Engineer: The target is a bacterial protein containing a polymerase beta nucleotidyltransferase domain. The site combines a helix bearing exposed hydrophobic side chains with neighbouring acidic strands and loops.

Target: MQFSTYVLDESLKKKRVEKEKLRKHALKKLDTILSEMSQIIFFKDAYIFGSITKPHQFTEESDVDIAFLGLDDKDFFKAMSFISGQLERDVDIIQIENHRLSEKVVKEGIKWTRKY

Starting nanobody: QVQLVETGGGLVQAGGSLRLSCAASGSTFSILFVGWFRQAPGKEREFVATINRKRGYTYYADSVKGRFTISRDNGKNMVYLQMHSLKPEDTAIYYCAAIVRRPGGGGGVYLYWGQGTQVTVSS

A model of the two together, with the target as the first chain:
Amino acid sequence: MQFSTYVLDESLKKKRVEKEKLRKHALKKLDTILSEMSQIIFFKDAYIFGSITKPHQFTEESDVDIAFLGLDDKDFFKAMSFISGQLERDVDIIQIENHRLSEKVVKEGIKWTRKY
Amino acid sequence: QVQLVETGGGLVQAGGSLRLSCAASGSTFSILFVGWFRQAPGKEREFVATINRKRGYTYYADSVKGRFTISRDNGKNMVYLQMHSLKPEDTAIYYCAAIVRRPGGGGGVYLYWGQGTQVTVSS
Repeated sequence: MQFSTYVLDESLKKKRVEKEKLRKHALKKLDTILSEMSQIIFFKDAYIFGSITKPHQFTEESDVDIAFLGLDDKDFFKAMSFISGQLERDVDIIQIENHRLSEKVVKEGIKWTRKY
Repeated sequence: QVQLVETGGGLVQAGGSLRLSCAASGSTFSILFVGWFRQAPGKEREFVATINRKRGYTYYADSVKGRFTISRDNGKNMVYLQMHSLKPEDTAIYYCAAIVRRPGGGGGVYLYWGQGTQVTVSS
């Protein structure tokens, strides 16, 4: 069954490449969304975390996870609405000040930098 | 379409407890987030708490943290706000709100509101 093993190996390589294309496309879309959001809702920093930050782990079914520093409580639901409205995926949003995972998110997440 | 109905409001003494319920009907599988807001006379509507429908992640305004708990029962299409240690400052009309994914895959969301339920906390 060496023939079957070769076909399986090539299929796995193709899936890895497709996952990376999907991940990179989603990250680019998030950059645009966060840039637009920053014009109407104040926040100090944003961190993208979860599977989207890990090579080969992001799929069509994956959620997008974003953490905000300095996003006011009064703007939290507006931020959820804005991001969810532009993203065709489920999104999870947290505030860094109020979440037990904050230290890990800051260390391991992709920091989105405000552009002037 | 989603309809939201709040129940469980009433008059309670300071230090007391109430549990608000938000019943959702319609396209409930498209709900992404449910939130509670409140509006006191002469004030703007303010955020209280929210819950992610899928993962159950919760977030609270600082003014209610430690006293209020939001929870969900997706099987019954219910979201609850359990309120403890109530203060006169908690007196308001409480509104349930939902962010709902627009069908058709083109992106976008709708925001739906309930009609509100009155909570009155006496001294």

Analyst: All structures and binding effects here are computed, not measured. Numbering is sequential along each chain, with no antibody scheme. Substituted residues are always the binder's, and their partners the target's.

Engineer: Tyr57 rests on target Asp92, while Arg101 hydrogen-bonds to the backbone of Ser84, Leu87 and Arg89. With Tyr57 to Arg and Arg101 to Asn, would binding remain the same?

Analyst: No, it is predicted to decrease. No reliable pose emerges, so lost aromatic packing and shorter reach are only possible causes.

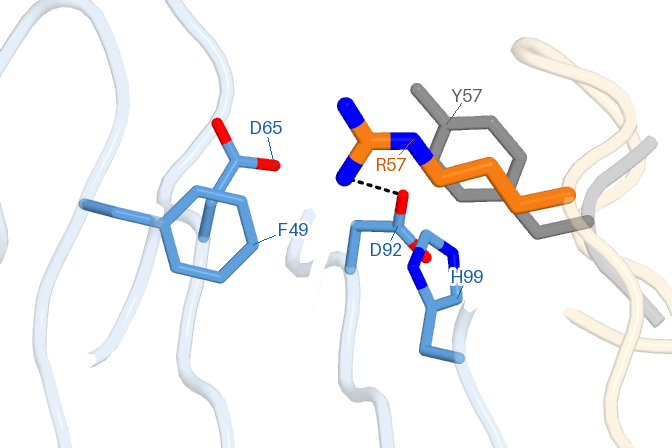
Tyr57 to Arg near target Asp92 and His99, with the old side chain gray, the new orange and target residues blue. The close-ups each come from a single predicted structure, whose polar contacts are dashed; the text goes by what most predictions agree on, which may be fewer bonds.

Engineer: Phe33 touches target Met80, Arg55 pairs with Asp63 and Asp92, and Leu111 meets Phe77. How would binding shift with Phe33 to Tyr, Arg55 to His and Leu111 to Arg?

Analyst: It is expected to weaken. The placement is uncertain, but this removes charge beside acids and adds polarity beside hydrophobic residues.

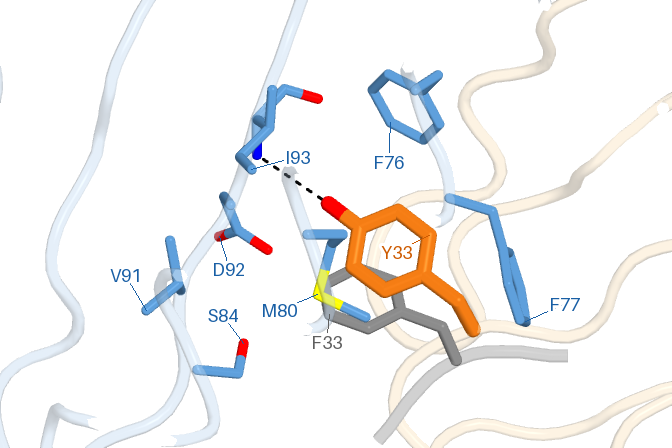
Phe33 to Tyr near target Phe76, Phe77 and Met80.

Engineer: Tyr59 contacts target Phe76, Gly107 grazes Gly85 and Glu88, and Val109 covers Ser81, Ser84 and Gly85. Which way would Tyr59 to Asn, Gly107 to Leu and Val109 to Leu move binding?

Analyst: Sharply downward, in the prediction. Leucine may crowd the helix, though there is no dependable pose to check.

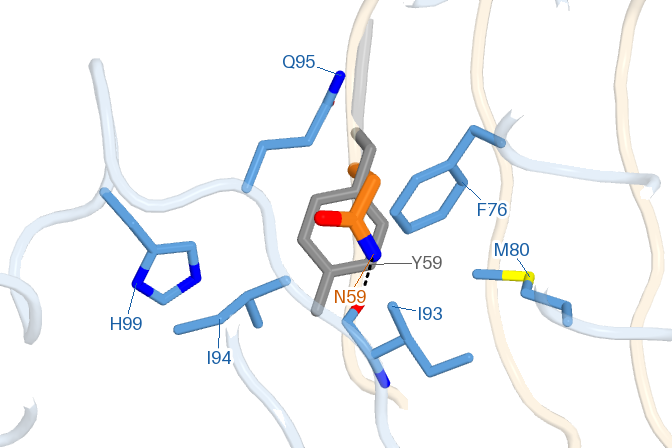
Tyr59 to Asn near target Phe76 and Gln95.

Engineer: Lys54 forms salt bridges with target Asp63 and Asp90, and Gly108 shares a backbone hydrogen bond with Gly85. Do Lys54 to His and Gly108 to Ile help or harm?

Analyst: They harm predicted binding greatly. The new contacts are unresolved, but mostly neutral histidine would be a poor partner for those acids.

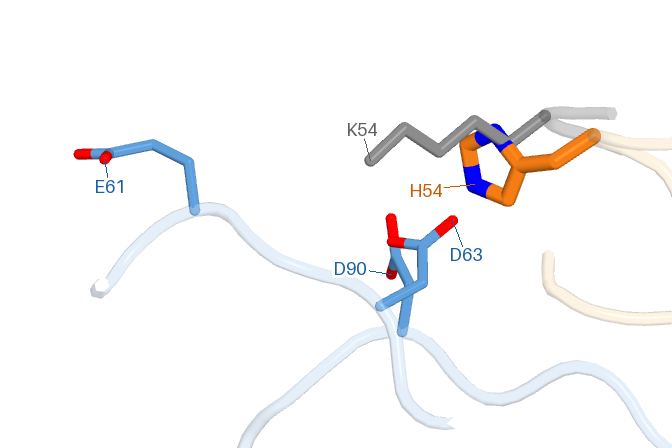
Lys54 to His near target Glu61, Asp63 and Asp90.

Engineer: Gly35 skims target Phe77, Ala97 sits against it, and Arg101 holds the target backbone. Would binding be unchanged by Gly35 to Trp, Ala97 to Tyr and Arg101 to Val?

Analyst: No, computed binding falls steeply, with no clear pose. Two large rings may fill the space Phe77 needs.

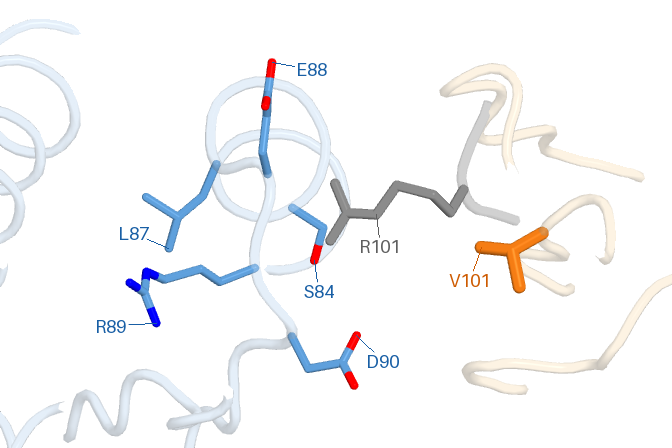
Arg101 to Val, overlaid on the baseline pose, near target Ser84, Glu88 and Arg89.

Engineer: Phe33 meets target Met80, Pro103 has no steady partner, and Leu111 touches Phe77. How would binding respond to Phe33 to Met, Pro103 to Arg and Leu111 to Val?

Analyst: It is predicted to strengthen greatly, and this variant becomes the baseline. Met33 reaches both Phe77 and Met80, Val111 keeps Phe77, and Arg103 finds no lasting contact. Binder Tyr57 gains target His99, while Lys54 loses Asp90. Flexible methionine may fit the helix better, but the credit belongs to the set.

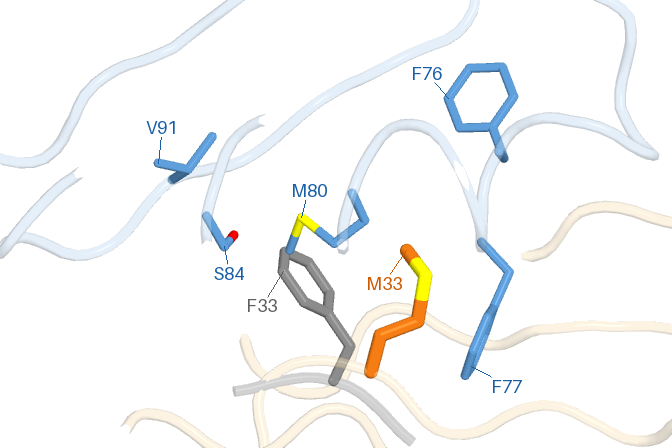
Phe33 to Met near target Phe76, Phe77 and Met80.

Engineer: Met33 now spans target Phe77 and Met80, and Lys54 pairs with Asp63. In what direction would Met33 to Phe and Lys54 to Arg move binding?

Analyst: Far downward, as modelled. Arg54 bridges Asp63 and Asp90, but Phe33 trades Phe77 for Val91, and Tyr57 loses its hydrogen bond to His99. Extra salt bridges apparently cannot offset the altered fit.

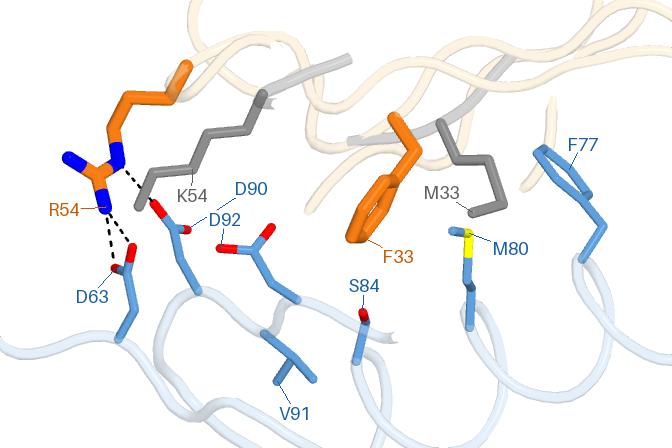
Met33 to Phe and Lys54 to Arg near target Asp63, Phe77, Met80 and Asp90.

Engineer: Thr50 brushes target Phe77, Tyr57 engages Ile94 and His99, and Gly105 has no regular partner. Tell me plainly whether Thr50 to Asp, Tyr57 to Ile and Gly105 to Ser help or harm.

Analyst: They harm predicted binding. Ile57 keeps Ile94 but loses His99, and Ser105 stays free. Asp50 puts a charge near Phe76 and Phe77, which is probably unfavorable.

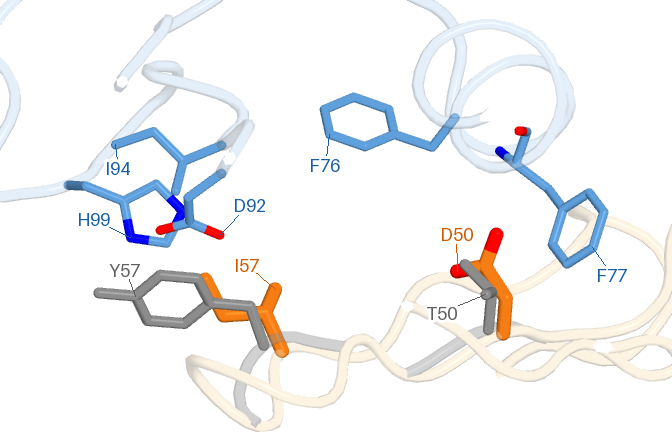
Tyr57 to Ile and Thr50 to Asp near target Phe76, Phe77, Ile94 and His99.

Engineer: Lys54 pairs with target Asp63, and Arg55 with Asp65 and Asp92. If Lys54 to His and Arg55 to Lys were the only differences, would binding hold steady?

Analyst: No, a large decrease is predicted. Lys55 keeps both salt bridges, whereas His54 loses Asp63 and only grazes Asp90, making position 54 the likelier cause.

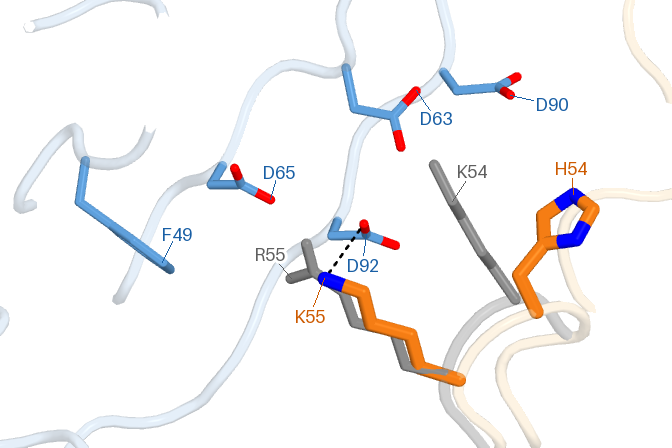
Arg55 to Lys and Lys54 to His near target Asp63, Asp65 and Asp92.

Engineer: Asn52 hydrogen-bonds to target Asp92, and Val109 lies over Ser81, Ser84 and Gly85. How would Asn52 to Lys and Val109 to Ala shift binding?

Analyst: It is expected to strengthen, so both join the baseline. Lys52 forms a salt bridge with Asp92 and a hydrogen bond to the Ile93 backbone. Ala109 bonds backbone to backbone with Ser84, as Gly108 does with Leu87. Charge pairing and a closer approach may both contribute.

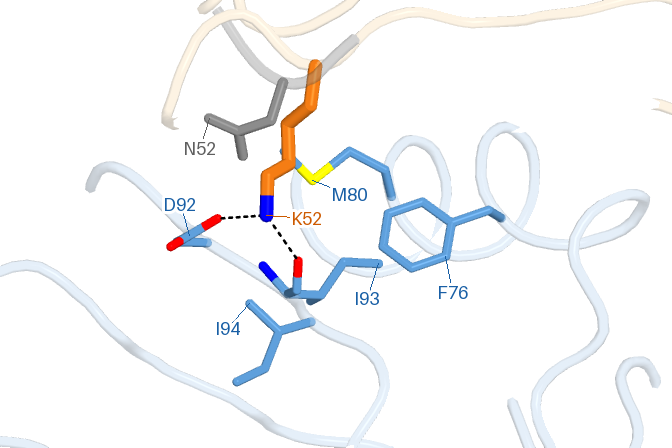
Asn52 to Lys near target Asp92 and Ile93.

Engineer: Leu32 lightly touches target Met80, Ser84 and Asp90, Lys54 engages Asp63 and Asp92, and Gly104 lacks a steady contact. Where would Leu32 to Asn, Lys54 to Tyr and Gly104 to His take binding?

Analyst: Steeply downward, by prediction. The geometry is unsettled, but tyrosine cannot replace the salt bridge to Asp63.

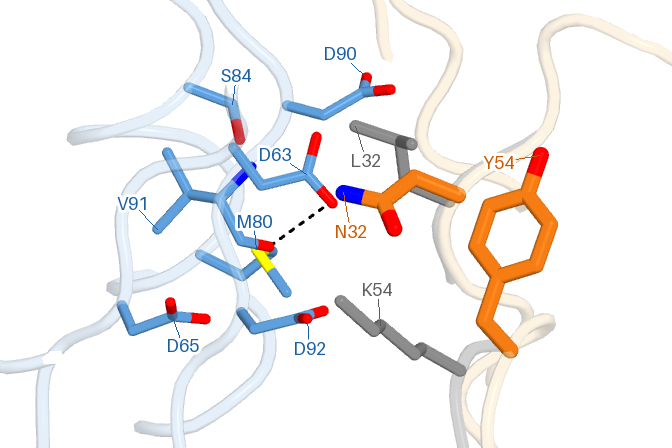
Leu32 to Asn and Lys54 to Tyr near target Asp63, Met80 and Asp90.

Engineer: Gly35 skims target Phe77, Gly107 brushes Leu87 and Glu88, and Gly108 bonds to the Leu87 backbone. Do Gly35 to Arg, Gly107 to Arg and Gly108 to Pro help or harm?

Analyst: They severely harm modelled binding, leaving no trustworthy pose. Arg35 may crowd Phe77, and proline restricts the loop and lacks a backbone amide hydrogen.

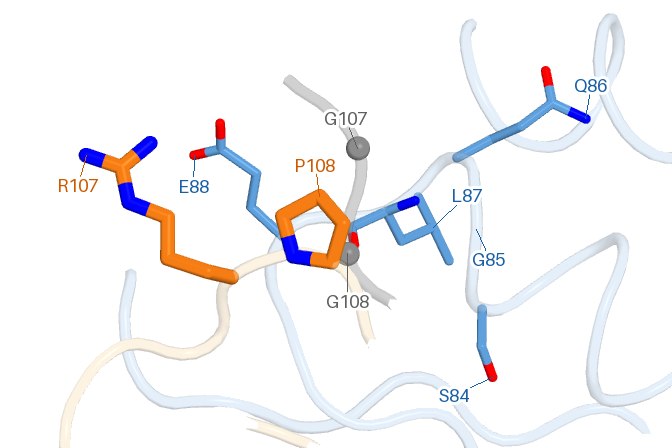
Gly108 to Pro and Gly107 to Arg, overlaid on the baseline pose, near target Leu87 and Glu88.

Engineer: Tyr59 contacts target Asp73, Phe76 and Gln95, Arg101 now pairs with Asp90, and Gly107 still brushes Leu87 and Glu88. Would binding stay the same with Tyr59 to Thr, Arg101 to Tyr and Gly107 to Arg?

Analyst: No, it is predicted to increase, giving a new baseline. Thr59 keeps Asp73 and Phe76, and Arg107 only grazes Glu88. Tyr101 lies along Glu88 through Asp90, hydrogen-bonding to the backbone. Binder Arg53 takes over the Asp90 salt bridge, perhaps making charge at 101 dispensable.

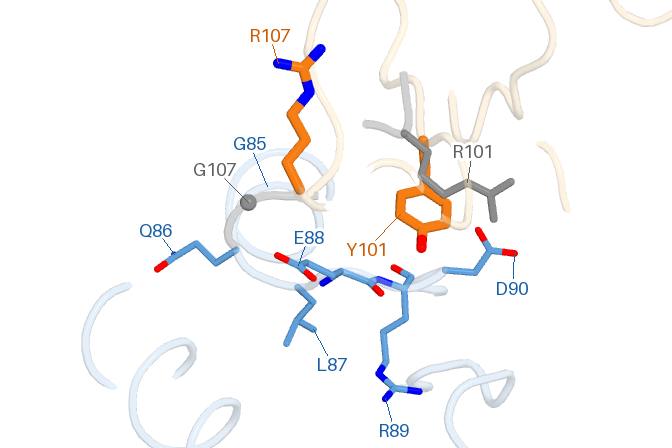
Arg101 to Tyr and Gly107 to Arg near target Glu88, Arg89 and Asp90.

Engineer: Thr59 rests on target Asp73 and Phe76, and Gly106 skims Glu88. How would binding shift with Thr59 to Pro and Gly106 to Ala?

Analyst: It is predicted to stay about level, so the baseline stands. Both positions keep their partners, which may explain the tolerance.

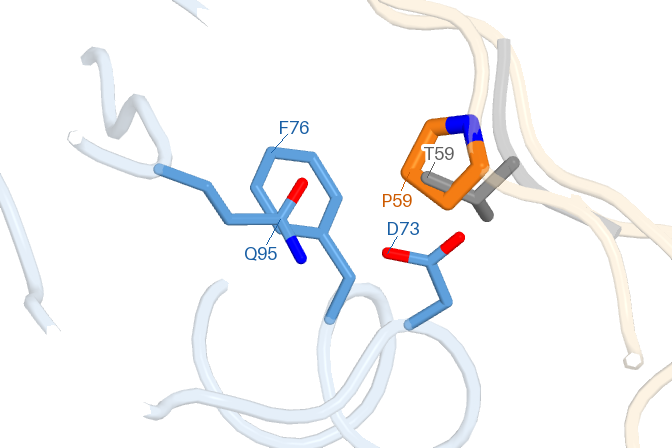
Thr59 to Pro near target Asp73, Phe76 and Gln95.

Engineer: Val34 grazes target Phe77, Tyr57 engages Phe76, Gln95 and Asn98, and Gly108 sits loosely by the helix end. Which way would Val34 to Lys, Tyr57 to Ala and Gly108 to Met move binding?

Analyst: Strongly downward, as computed, with no reliable placement. Alanine cannot supply tyrosine's ring or hydroxyl, and Lys34 might disturb the nanobody's core.

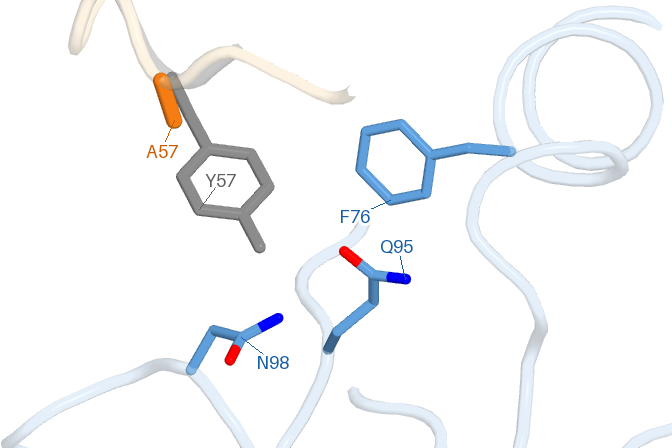
Tyr57 to Ala, overlaid on the baseline pose, near target Phe76, Gln95 and Asn98.

Engineer: Arg55 now just brushes target His99, Ile99 presses on Phe77, Met80 and Ser81, and Gly108 skirts the helix end. Do Arg55 to Met, Ile99 to Glu and Gly108 to Glu help or harm?

Analyst: They harm predicted binding badly. The contacts are uncertain, but glutamate probably suits neither the hydrophobic patch nor the vicinity of target Glu88.

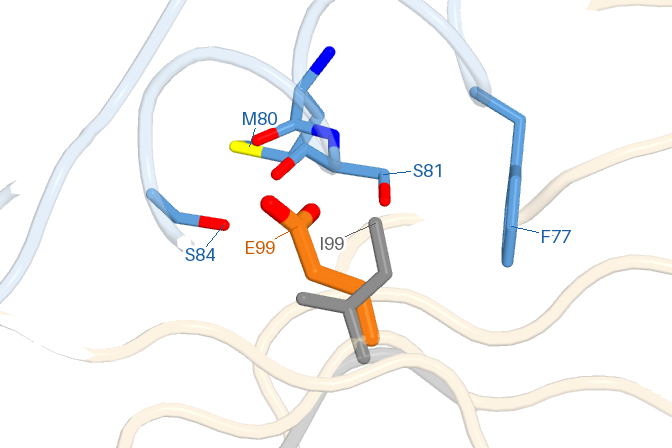
Ile99 to Glu, overlaid on the baseline pose, near target Phe77, Met80 and Ser81.

Engineer: Which design is best overall?

Analyst: The one carrying Met33, Lys52, Thr59, Tyr101, Arg103, Arg107, Ala109 and Val111, predicted to bind far better than the start.

Final nanobody: QVQLVETGGGLVQAGGSLRLSCAASGSTFSILMVGWFRQAPGKEREFVATIKRKRGYTTYADSVKGRFTISRDNGKNMVYLQMHSLKPEDTAIYYCAAIVYRRGGGRGAYVYWGQGTQVTVSS

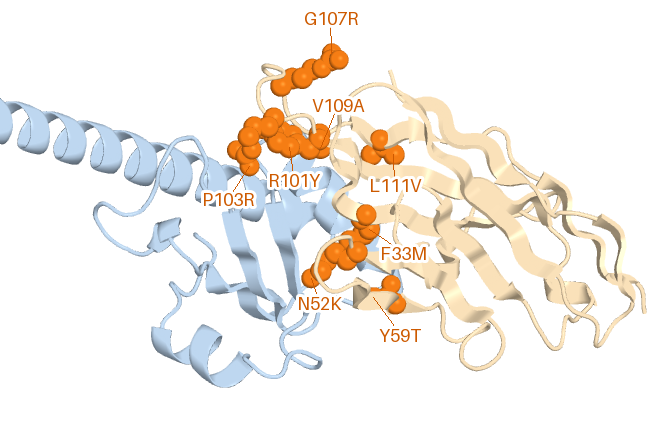
The final complex, with the target pale blue, the binder pale orange and substituted side chains as orange spheres.

Engineer: What does this target want from a binder?

Analyst: Every variant combines substitutions, so individual roles are inferred. The predictions favor hydrophobic cover for target Phe76, Phe77 and Met80, supplied by binder Met33, Phe37, Ala97, Ile99 and Val111. Beside it they favor positive charges: binder Lys52, Arg53, Lys54 and Arg103 pair with target Asp92, Asp90, Asp63 and Glu61, respectively. Binder Tyr57 and Tyr101 combine packing with hydrogen bonds, while small Gly108 and Ala109 suit the helix end.

On the binder, the predictions argue against bulk at 35, 97 or 108, acids at 50 or 99, and replacing Lys54 or Tyr57.